Substitutions in an antibody Fv designed against a Fervidicola ferrireducens protein

The target was the copper amine oxidase-like N-terminal domain-containing protein of Fervidicola ferrireducens.

Target sequence (residues cited without a prefix): MGSQSARVKGKNITLPVSPMIVNKRAMIPVRLAGEALGLDVKWDSKNRMLAVSRESVSAVLKLNSPFMVKSPGGWVDLGVGPALKGGILFVPANFFKEMGFNVRWDSKLKTIEIF

Starting Fv (heavy chain H: and light chain L:, each numbered sequentially): VH: EVQLVESGGGLIQPGGSLRLSCAASGLTLKNYNMSWVRQAPGKGLEWVSVILPNGKTFYADSVKGRFTISRDNSKNTLYLQMNSLRAEDTAVYYCAREDYPYNSWGQGTLVTVSS VL: DIQMTQSPSSLSASVGDRVTITCQASQDIGGLYNWYQQKPGKAPKLLIYDRSNLQTGVPSRFSGSGSGTDFTFTISSLQPEDIATYYCQQIGLGTLTFGQGTRLEIK

The predicted pose of the binder on its target:
Amino acid sequence: MGSQSARVKGKNITLPVSPMIVNKRAMIPVRLAGEALGLDVKWDSKNRMLAVSRESVSAVLKLNSPFMVKSPGGWVDLGVGPALKGGILFVPANFFKEMGFNVRWDSKLKTIEIF
Amino acid sequence: EVQLVESGGGLIQPGGSLRLSCAASGLTLKNYNMSWVRQAPGKGLEWVSVILPNGKTFYADSVKGRFTISRDNSKNTLYLQMNSLRAEDTAVYYCAREDYPYNSWGQGTLVTVSS
Amino acid sequence: DIQMTQSPSSLSASVGDRVTITCQASQDIGGLYNWYQQKPGKAPKLLIYDRSNLQTGVPSRFSGSGSGTDFTFTISSLQPEDIATYYCQQIGLGTLTFGQGTRLEIK
């Protein structure tokens, strides 16, 4: 019942845990989406820190904290923090806007598109 | 050209209150992370507080509960309300834009807390 | 919270010397690591942002490097106008921490 999908660079991704929306934010598996988008995703389980980078921008986040540090840039409040459910790391969809991607709701397909 | 101009410093007795202002030109304050940083005479830099574009705030432990950062978007002005002042709050107070590489600082305003 | 431990607290060097200042974070929590120069009576000036990026208008004799918990700031050939106090800074999630500073003097 909690399965939902997202399109990342035209590829469908099934969201493996429910609920998929937290505080009006769709939650996206960061490793699956990152692989499709060419992001480098590093998880430090000891410090509960997530580091995500691409050539033009990098970001650091902490589990269950809505704040990230982006370079170039600085502090950003995403509204909802990364979550770990069933061994899978999720980020809110607006995180991908901060990493330089377009994020759009497709009302016909009931999906989040990231491209 | 970005300019940040602090004002409102002065001499105050312990336990007193003071409000600092930072008037901005060349940037719209609400779009950026804005901070207060202080420097006691002959000492190093100490971060005090930050306000994010969405209005979220953070404080150093040394000032929590006593200081309040705020801004007035119509006046493009940042404030620091300082209550229950102590001798160790004596410092030059700078306002700064915490955006990298576009970091900007004001000239500072001196607050002296002495009986 | 993290602490940034800066070494040395002061140093004296001759014009033309290579100067190295180090900063150690108490934890590896990532974030931004910056270096500032502050001359007497002036606000701090950003020289290096995010470990190694030279700010526009800053002379190339200044450089930064490091990863994890250990960060280094270098002046390759010291000039008289480099007399200042230098600070490292870490910007973490909800916190901002400066090192205690290094006062640099010319012999």

All structures and binding effects described here were predicted by computation, and none was measured.

Design 1. The substitution L:p.Gly92Leu added a side chain to a CDR-L3 glycine whose backbone formed a hydrogen bond with target Trp75. The predicted result was a setback relative to the starting Fv, which remained the baseline. L:Leu92 kept the hydrogen bond, so the contacts did not explain the loss. The loop may have depended on the small size or conformational freedom of glycine.

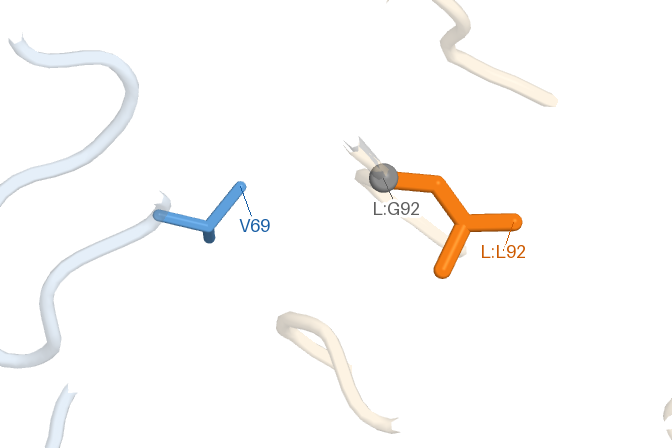
L:p.Gly92Leu is shown with target Val69, with the old residue in gray, the new side chain in orange and the target in blue. Here and below, any dashes link polar atoms that lie close in one sampled model; the discussion ignores those that don't recur across predictions.

Design 2. H:p.Leu52Asn replaced a CDR-H2 leucine that rested against target Trp75. In this variant, the modelled interaction was greatly weakened. No reliable binding orientation was obtained. A polar amide was probably a poor replacement for a hydrocarbon side chain beside the indole ring.

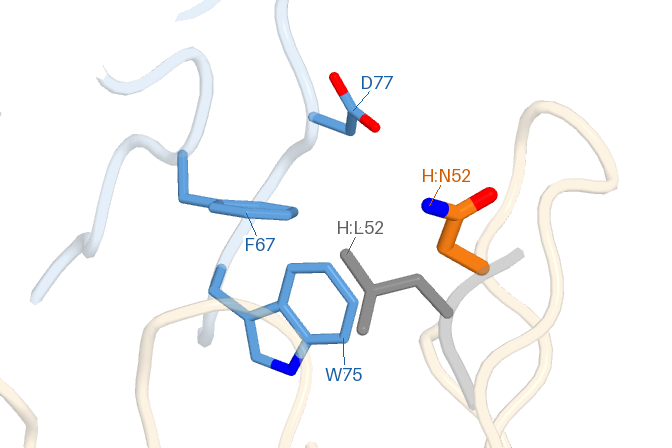
H:p.Leu52Asn is shown with target Phe67, Trp75 and Asp77.

Design 3. H:p.Tyr100Phe in CDR-H3 was combined with L:p.Gly92Pro in CDR-L3. The original residues formed hydrogen bonds through their backbones, to target Gly73 and Trp75 respectively. Predicted binding was far worse than that of the baseline, and the Fv could not be placed with confidence. Proline restricts the backbone and lacks an amide hydrogen, making it a plausible cause, but its effect was not separated from the loss of the tyrosine hydroxyl.

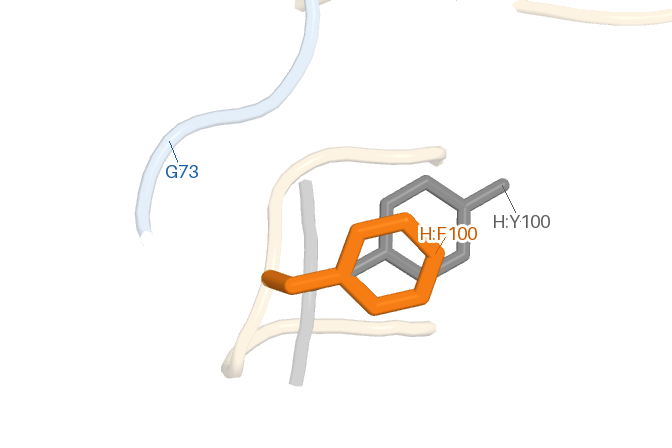
H:p.Tyr100Phe is shown with target Gly73.

Design 4. H:p.Tyr100Arg altered the same backbone partner of target Gly73, while L:p.Leu32Lys replaced a CDR-L1 leucine lying against target Val69 and Ser71. The pair sharply reduced computed binding. The geometry of the complex was left uncertain. Burying a lysine charge beside Val69 may have been costly, although the arginine could also have contributed.

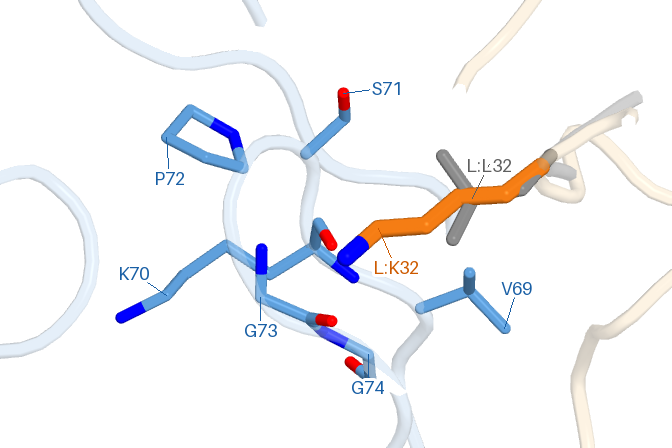
L:p.Leu32Lys is superimposed on the baseline pose, with target residues Val69 through Gly74.

Design 5. L:p.Leu32Glu, made alone, put an acidic side chain in place of the leucine that contacted target Val69 and Ser71. Against the baseline, the variant lost heavily on predicted affinity. It yielded no dependable model of the complex. The site appeared to favor nonpolar contact, since a carboxylate would have to shed water to approach the valine.

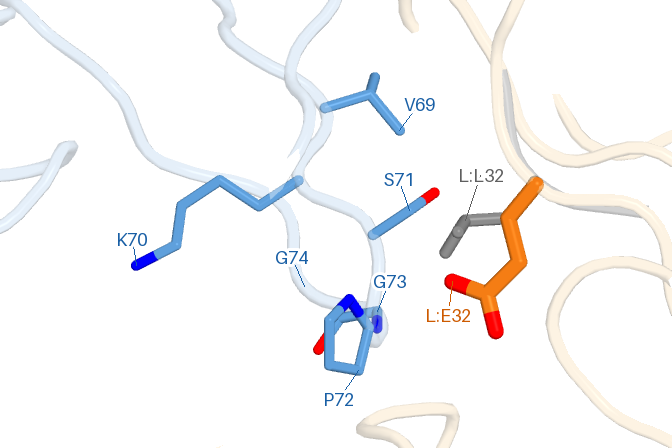
L:p.Leu32Glu is shown with target residues Val69 through Gly74.

Design 6. H:p.Lys56Ser was paired with L:p.Leu93Pro. The CDR-H2 lysine lay against target Phe67 and formed a salt bridge with Asp77, while the CDR-L3 leucine contacted target Met49, Leu61, Lys62, Phe67, Met68 and Val69. Together, the substitutions were predicted to make the Fv bind better, and both entered the baseline. H:Ser56 retained the Phe67 contact and hydrogen-bonded to Asp77. L:Pro93 gave up Phe67 and Met68 but added Val60. Elsewhere, L:Ile91 gained contact with Val69, and L:Asp50 lost its packing against Ser71. Proline may have stiffened the loop in a suitable shape while serine satisfied Asp77, but neither could be credited individually.

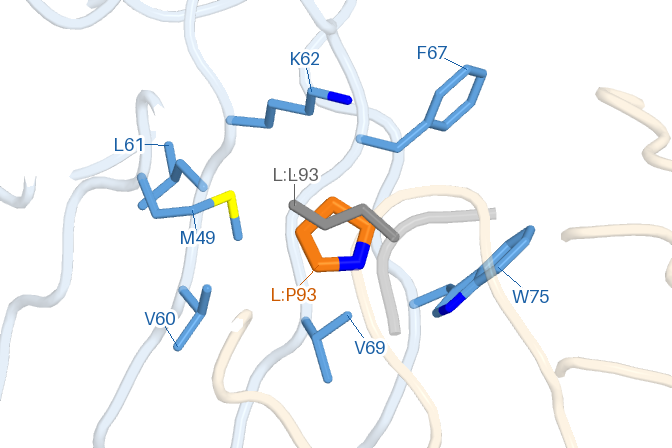
L:p.Leu93Pro is shown with target Met49, Val60, Leu61, Lys62, Phe67, Val69 and Trp75.

Design 7. H:p.Tyr100Val replaced the CDR-H3 tyrosine whose backbone bonded to that of target Gly73. The computed outcome was a setback from the new baseline. The hydrogen bond persisted, H:Asp99 came into contact with Gly73, and L:Pro93 exchanged target Met49 for Phe67. These shifts offered no clear explanation, although the smaller, β-branched valine may have supported the loop less well.

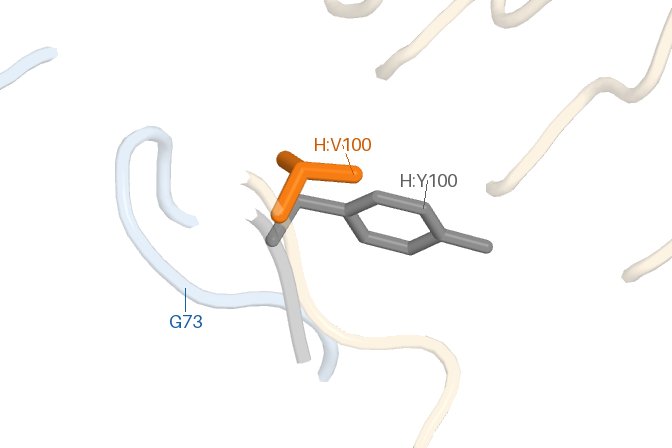
H:p.Tyr100Val is shown with target Gly73.

Design 8. L:p.Gly31Glu changed a CDR-L1 glycine that only grazed target Val60 and Val69. In this variant, the predicted interaction was severely weakened. L:Glu31 made only marginal contact with target Ser58. L:Asp50 regained its packing against Ser71, but the backbone of L:Asp28 lost a hydrogen bond to Asn47. The glutamate may have disturbed the loop while offering little contact in return.

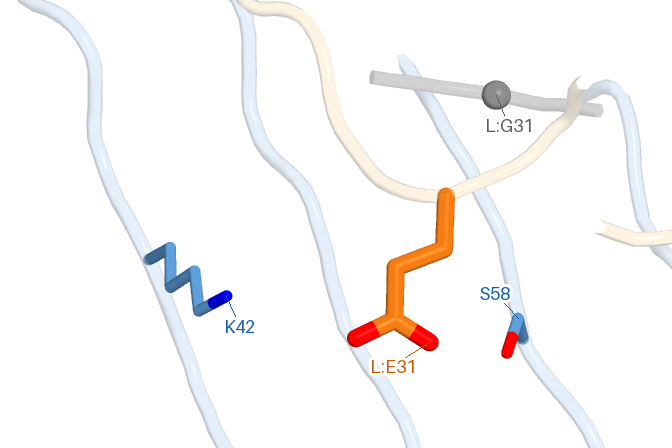
L:p.Gly31Glu is shown with target Lys42 and Ser58, with the baseline Fv superimposed on the new pose.

Design 9. H:p.Asn33Met was combined with L:p.Pro93Tyr. The CDR-H1 asparagine hydrogen-bonded to the backbone of target Trp75, and the proline sat against target Met49, Val60, Leu61, Lys62 and Val69. Expected binding was far poorer than that of the baseline. No credible arrangement of the complex emerged. Methionine could not supply the amide's hydrogen bond, and tyrosine may have crowded the proline's site, so either or both could have been responsible.

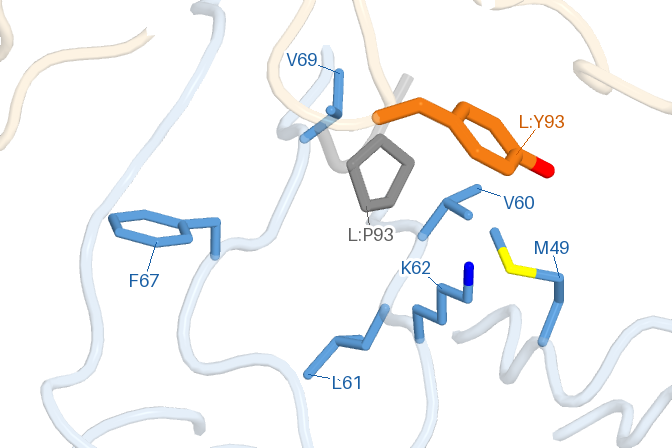
L:p.Pro93Tyr is superimposed on the baseline pose, with target Met49, Val60, Leu61, Lys62, Phe67 and Val69.

Design 10. L:p.Ile29Leu and L:p.Leu32Asp both fell in CDR-L1, where the isoleucine lightly brushed target Met49 and Val60 and the leucine met Val69 and Ser71. Their joint effect was a large reduction in predicted binding. New contacts could not be assigned reliably. The result resembled those of the earlier charged replacements of L:Leu32, which implicated the aspartate without excluding a role for L:Leu29.

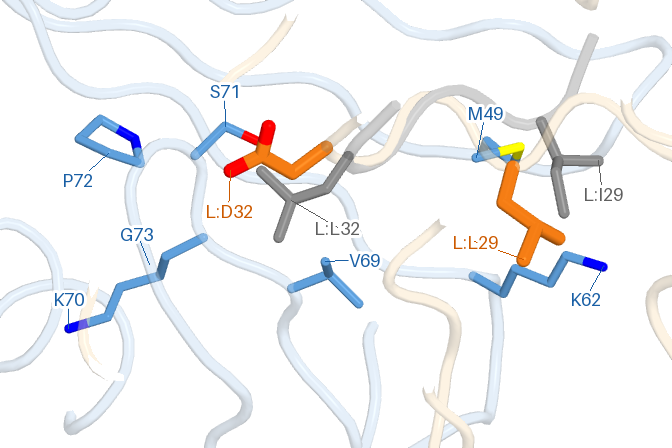
L:p.Leu32Asp and L:p.Ile29Leu are shown with target Met49, Lys62 and Val69 through Gly73.

Design 11. H:p.Phe58Leu replaced a CDR-H2 phenylalanine that contacted target Trp75 in the current baseline, having contacted Phe67 in the starting Fv. The variant won on predicted affinity and became the baseline. H:Leu58 reached Phe67 and Trp75 at once. The smaller, more flexible side chain probably fitted against both aromatic residues more readily than a rigid ring did.

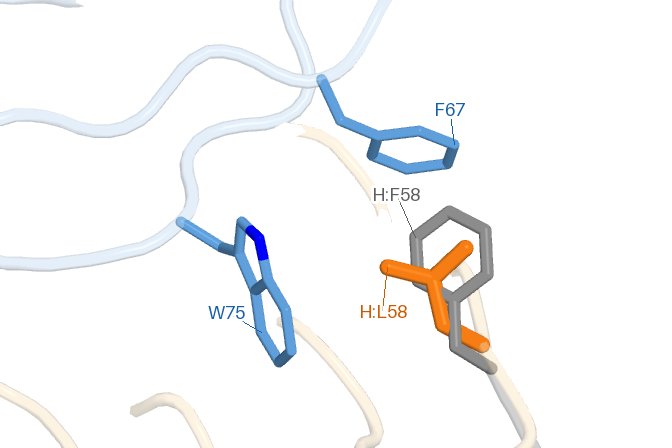
H:p.Phe58Leu is shown with target Phe67 and Trp75.

Design 12. L:p.Ile91Arg replaced a CDR-L3 isoleucine nestled against target Val69 and Trp75. The Fv was predicted to bind about as well as before, and the substitution was not retained. L:Arg91 kept the Val69 contact and traded Trp75 for hydrogen bonds to the backbone of Lys70 and Gly73. H:Asn33 gained packing against Trp75, while H:Asn54 lost packing against Asp77. The new polar bonds apparently offset the lost contacts and the cost of desolvating arginine.

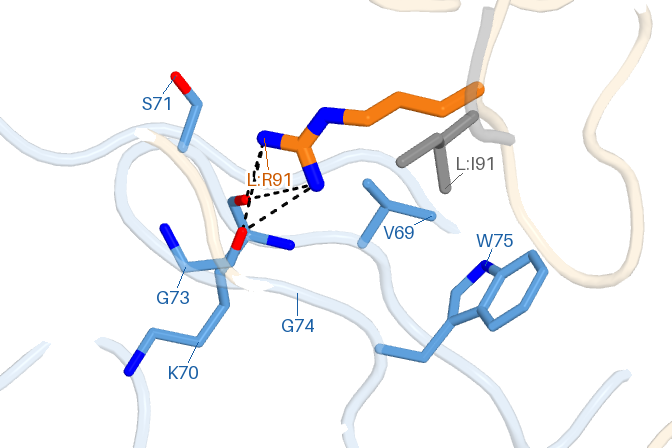
L:p.Ile91Arg is shown with target Val69, Lys70, Ser71, Gly73, Gly74 and Trp75.

Design 13. H:p.Leu29Val altered a CDR-H1 residue with no persistent target contact, and L:p.Gly30Tyr altered a CDR-L1 residue that scarcely reached target Val60. The predicted change was roughly neutral, and neither was carried forward. H:Val29 likewise made no lasting contact, whereas L:Tyr30 hydrogen-bonded to target Asp44 and lay across Asp44, Met49, Ala51 and Val60. The loss of the L:Asp28 backbone bond to Asn47 and of the L:Pro93 contact with Val69 may have cancelled these gains.

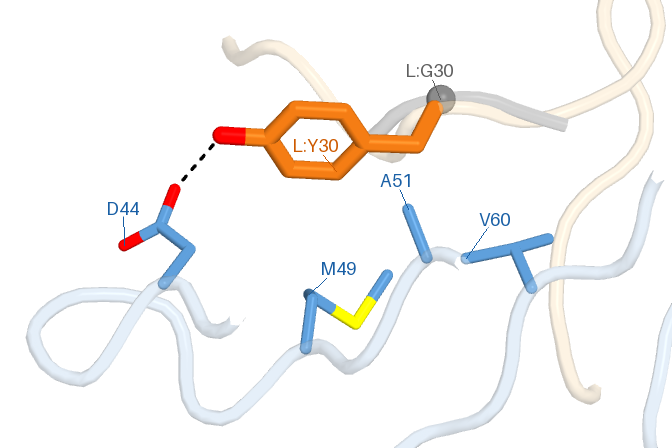
L:p.Gly30Tyr is shown with target Asp44, Met49, Ala51 and Val60.

Design 14. L:p.Leu32Asp, this time alone, replaced the leucine adjoining target Val69 and Ser71. Against the baseline, the variant lost by a wide margin on computed affinity. L:Asp32 hydrogen-bonded to Ser71 but no longer met Val69, the Fv shifted on the target, and L:Ile29 lost its contact with Met49. The hydrogen bond evidently did not compensate for the missing nonpolar packing, and this substitution could have sufficed to explain design 10.

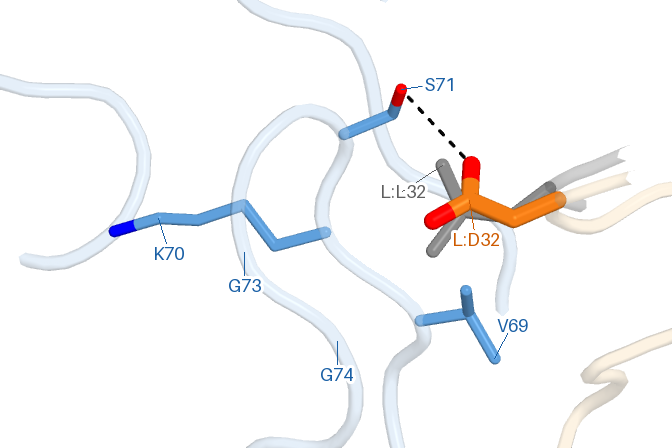
L:p.Leu32Asp is shown with target Val69, Lys70, Ser71, Gly73 and Gly74.

Design 15. H:p.Asp99Arg reversed the charge of a CDR-H3 residue in glancing contact with target Gly73, and L:p.Leu96Tyr enlarged a CDR-L3 residue that abutted Trp75. Modelled binding was much worse than that of the baseline. No well-defined complex was obtained. Crowding around Trp75 or disturbance of CDR-H3 could have been the cause, but the effects were not separable.

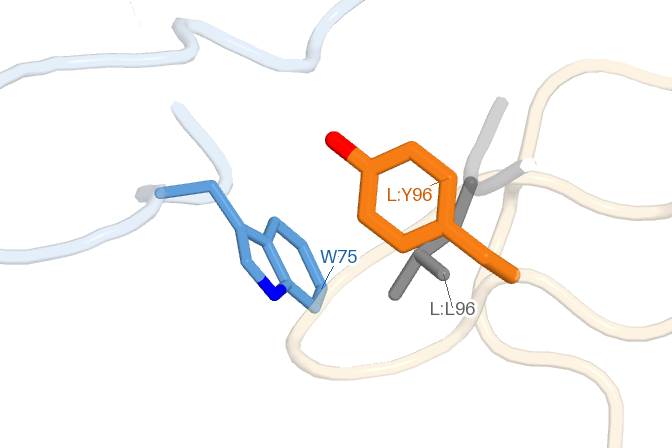
L:p.Leu96Tyr is shown with target Trp75.

Design 11 was the best overall. It carried H:p.Lys56Ser, H:p.Phe58Leu and L:p.Leu93Pro, had a confidently modelled interface, and was predicted to bind far better than the starting Fv.

Final Fv sequence: VH: EVQLVESGGGLIQPGGSLRLSCAASGLTLKNYNMSWVRQAPGKGLEWVSVILPNGSTLYADSVKGRFTISRDNSKNTLYLQMNSLRAEDTAVYYCAREDYPYNSWGQGTLVTVSS VL: DIQMTQSPSSLSASVGDRVTITCQASQDIGGLYNWYQQKPGKAPKLLIYDRSNLQTGVPSRFSGSGSGTDFTFTISSLQPEDIATYYCQQIGPGTLTFGQGTRLEIK

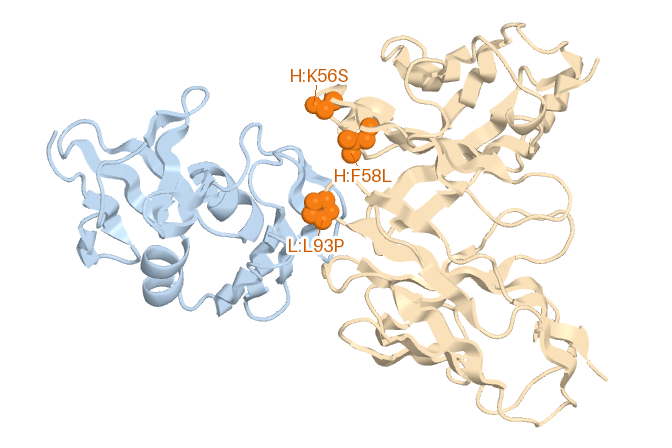
The final complex is shown with the target in pale blue, the Fv in pale orange and the side chains that differ from the start as orange spheres.

The predictions favored a binder that surrounded target Trp75 with nonpolar side chains, here H:Trp47, H:Val50, H:Leu52, H:Leu58, L:Ile91 and L:Leu96. H:Leu52 and H:Leu58 also covered Phe67, and leucine was preferred to asparagine at the former position and to phenylalanine at the latter. The neighboring target surface suited L:Leu32 against Val69 and Ser71, and L:Pro93 against Met49, Val60 through Lys62, and Val69. Small polar side chains supplied hydrogen bonds, from H:Asn33 to the Trp75 backbone, H:Asn54 and H:Ser56 to Asp77, and L:Asp50 to Ser71. The benefit of H:Ser56 and L:Pro93 was seen only as a pair. Backbone bonds from H:Tyr100 to Gly73, L:Gly92 to Trp75 and L:Asp28 to Asn47 completed the interface.

The predictions disfavored charge in place of L:Leu32, most clearly negative charge, along with the tested replacements of L:Gly31 and L:Gly92 and valine in place of H:Tyr100. Arginine was tolerated in place of L:Ile91, where it reached the target backbone, but added contacts brought no predicted advantage there or in the L:Tyr30 variant, both of which gave up existing ones.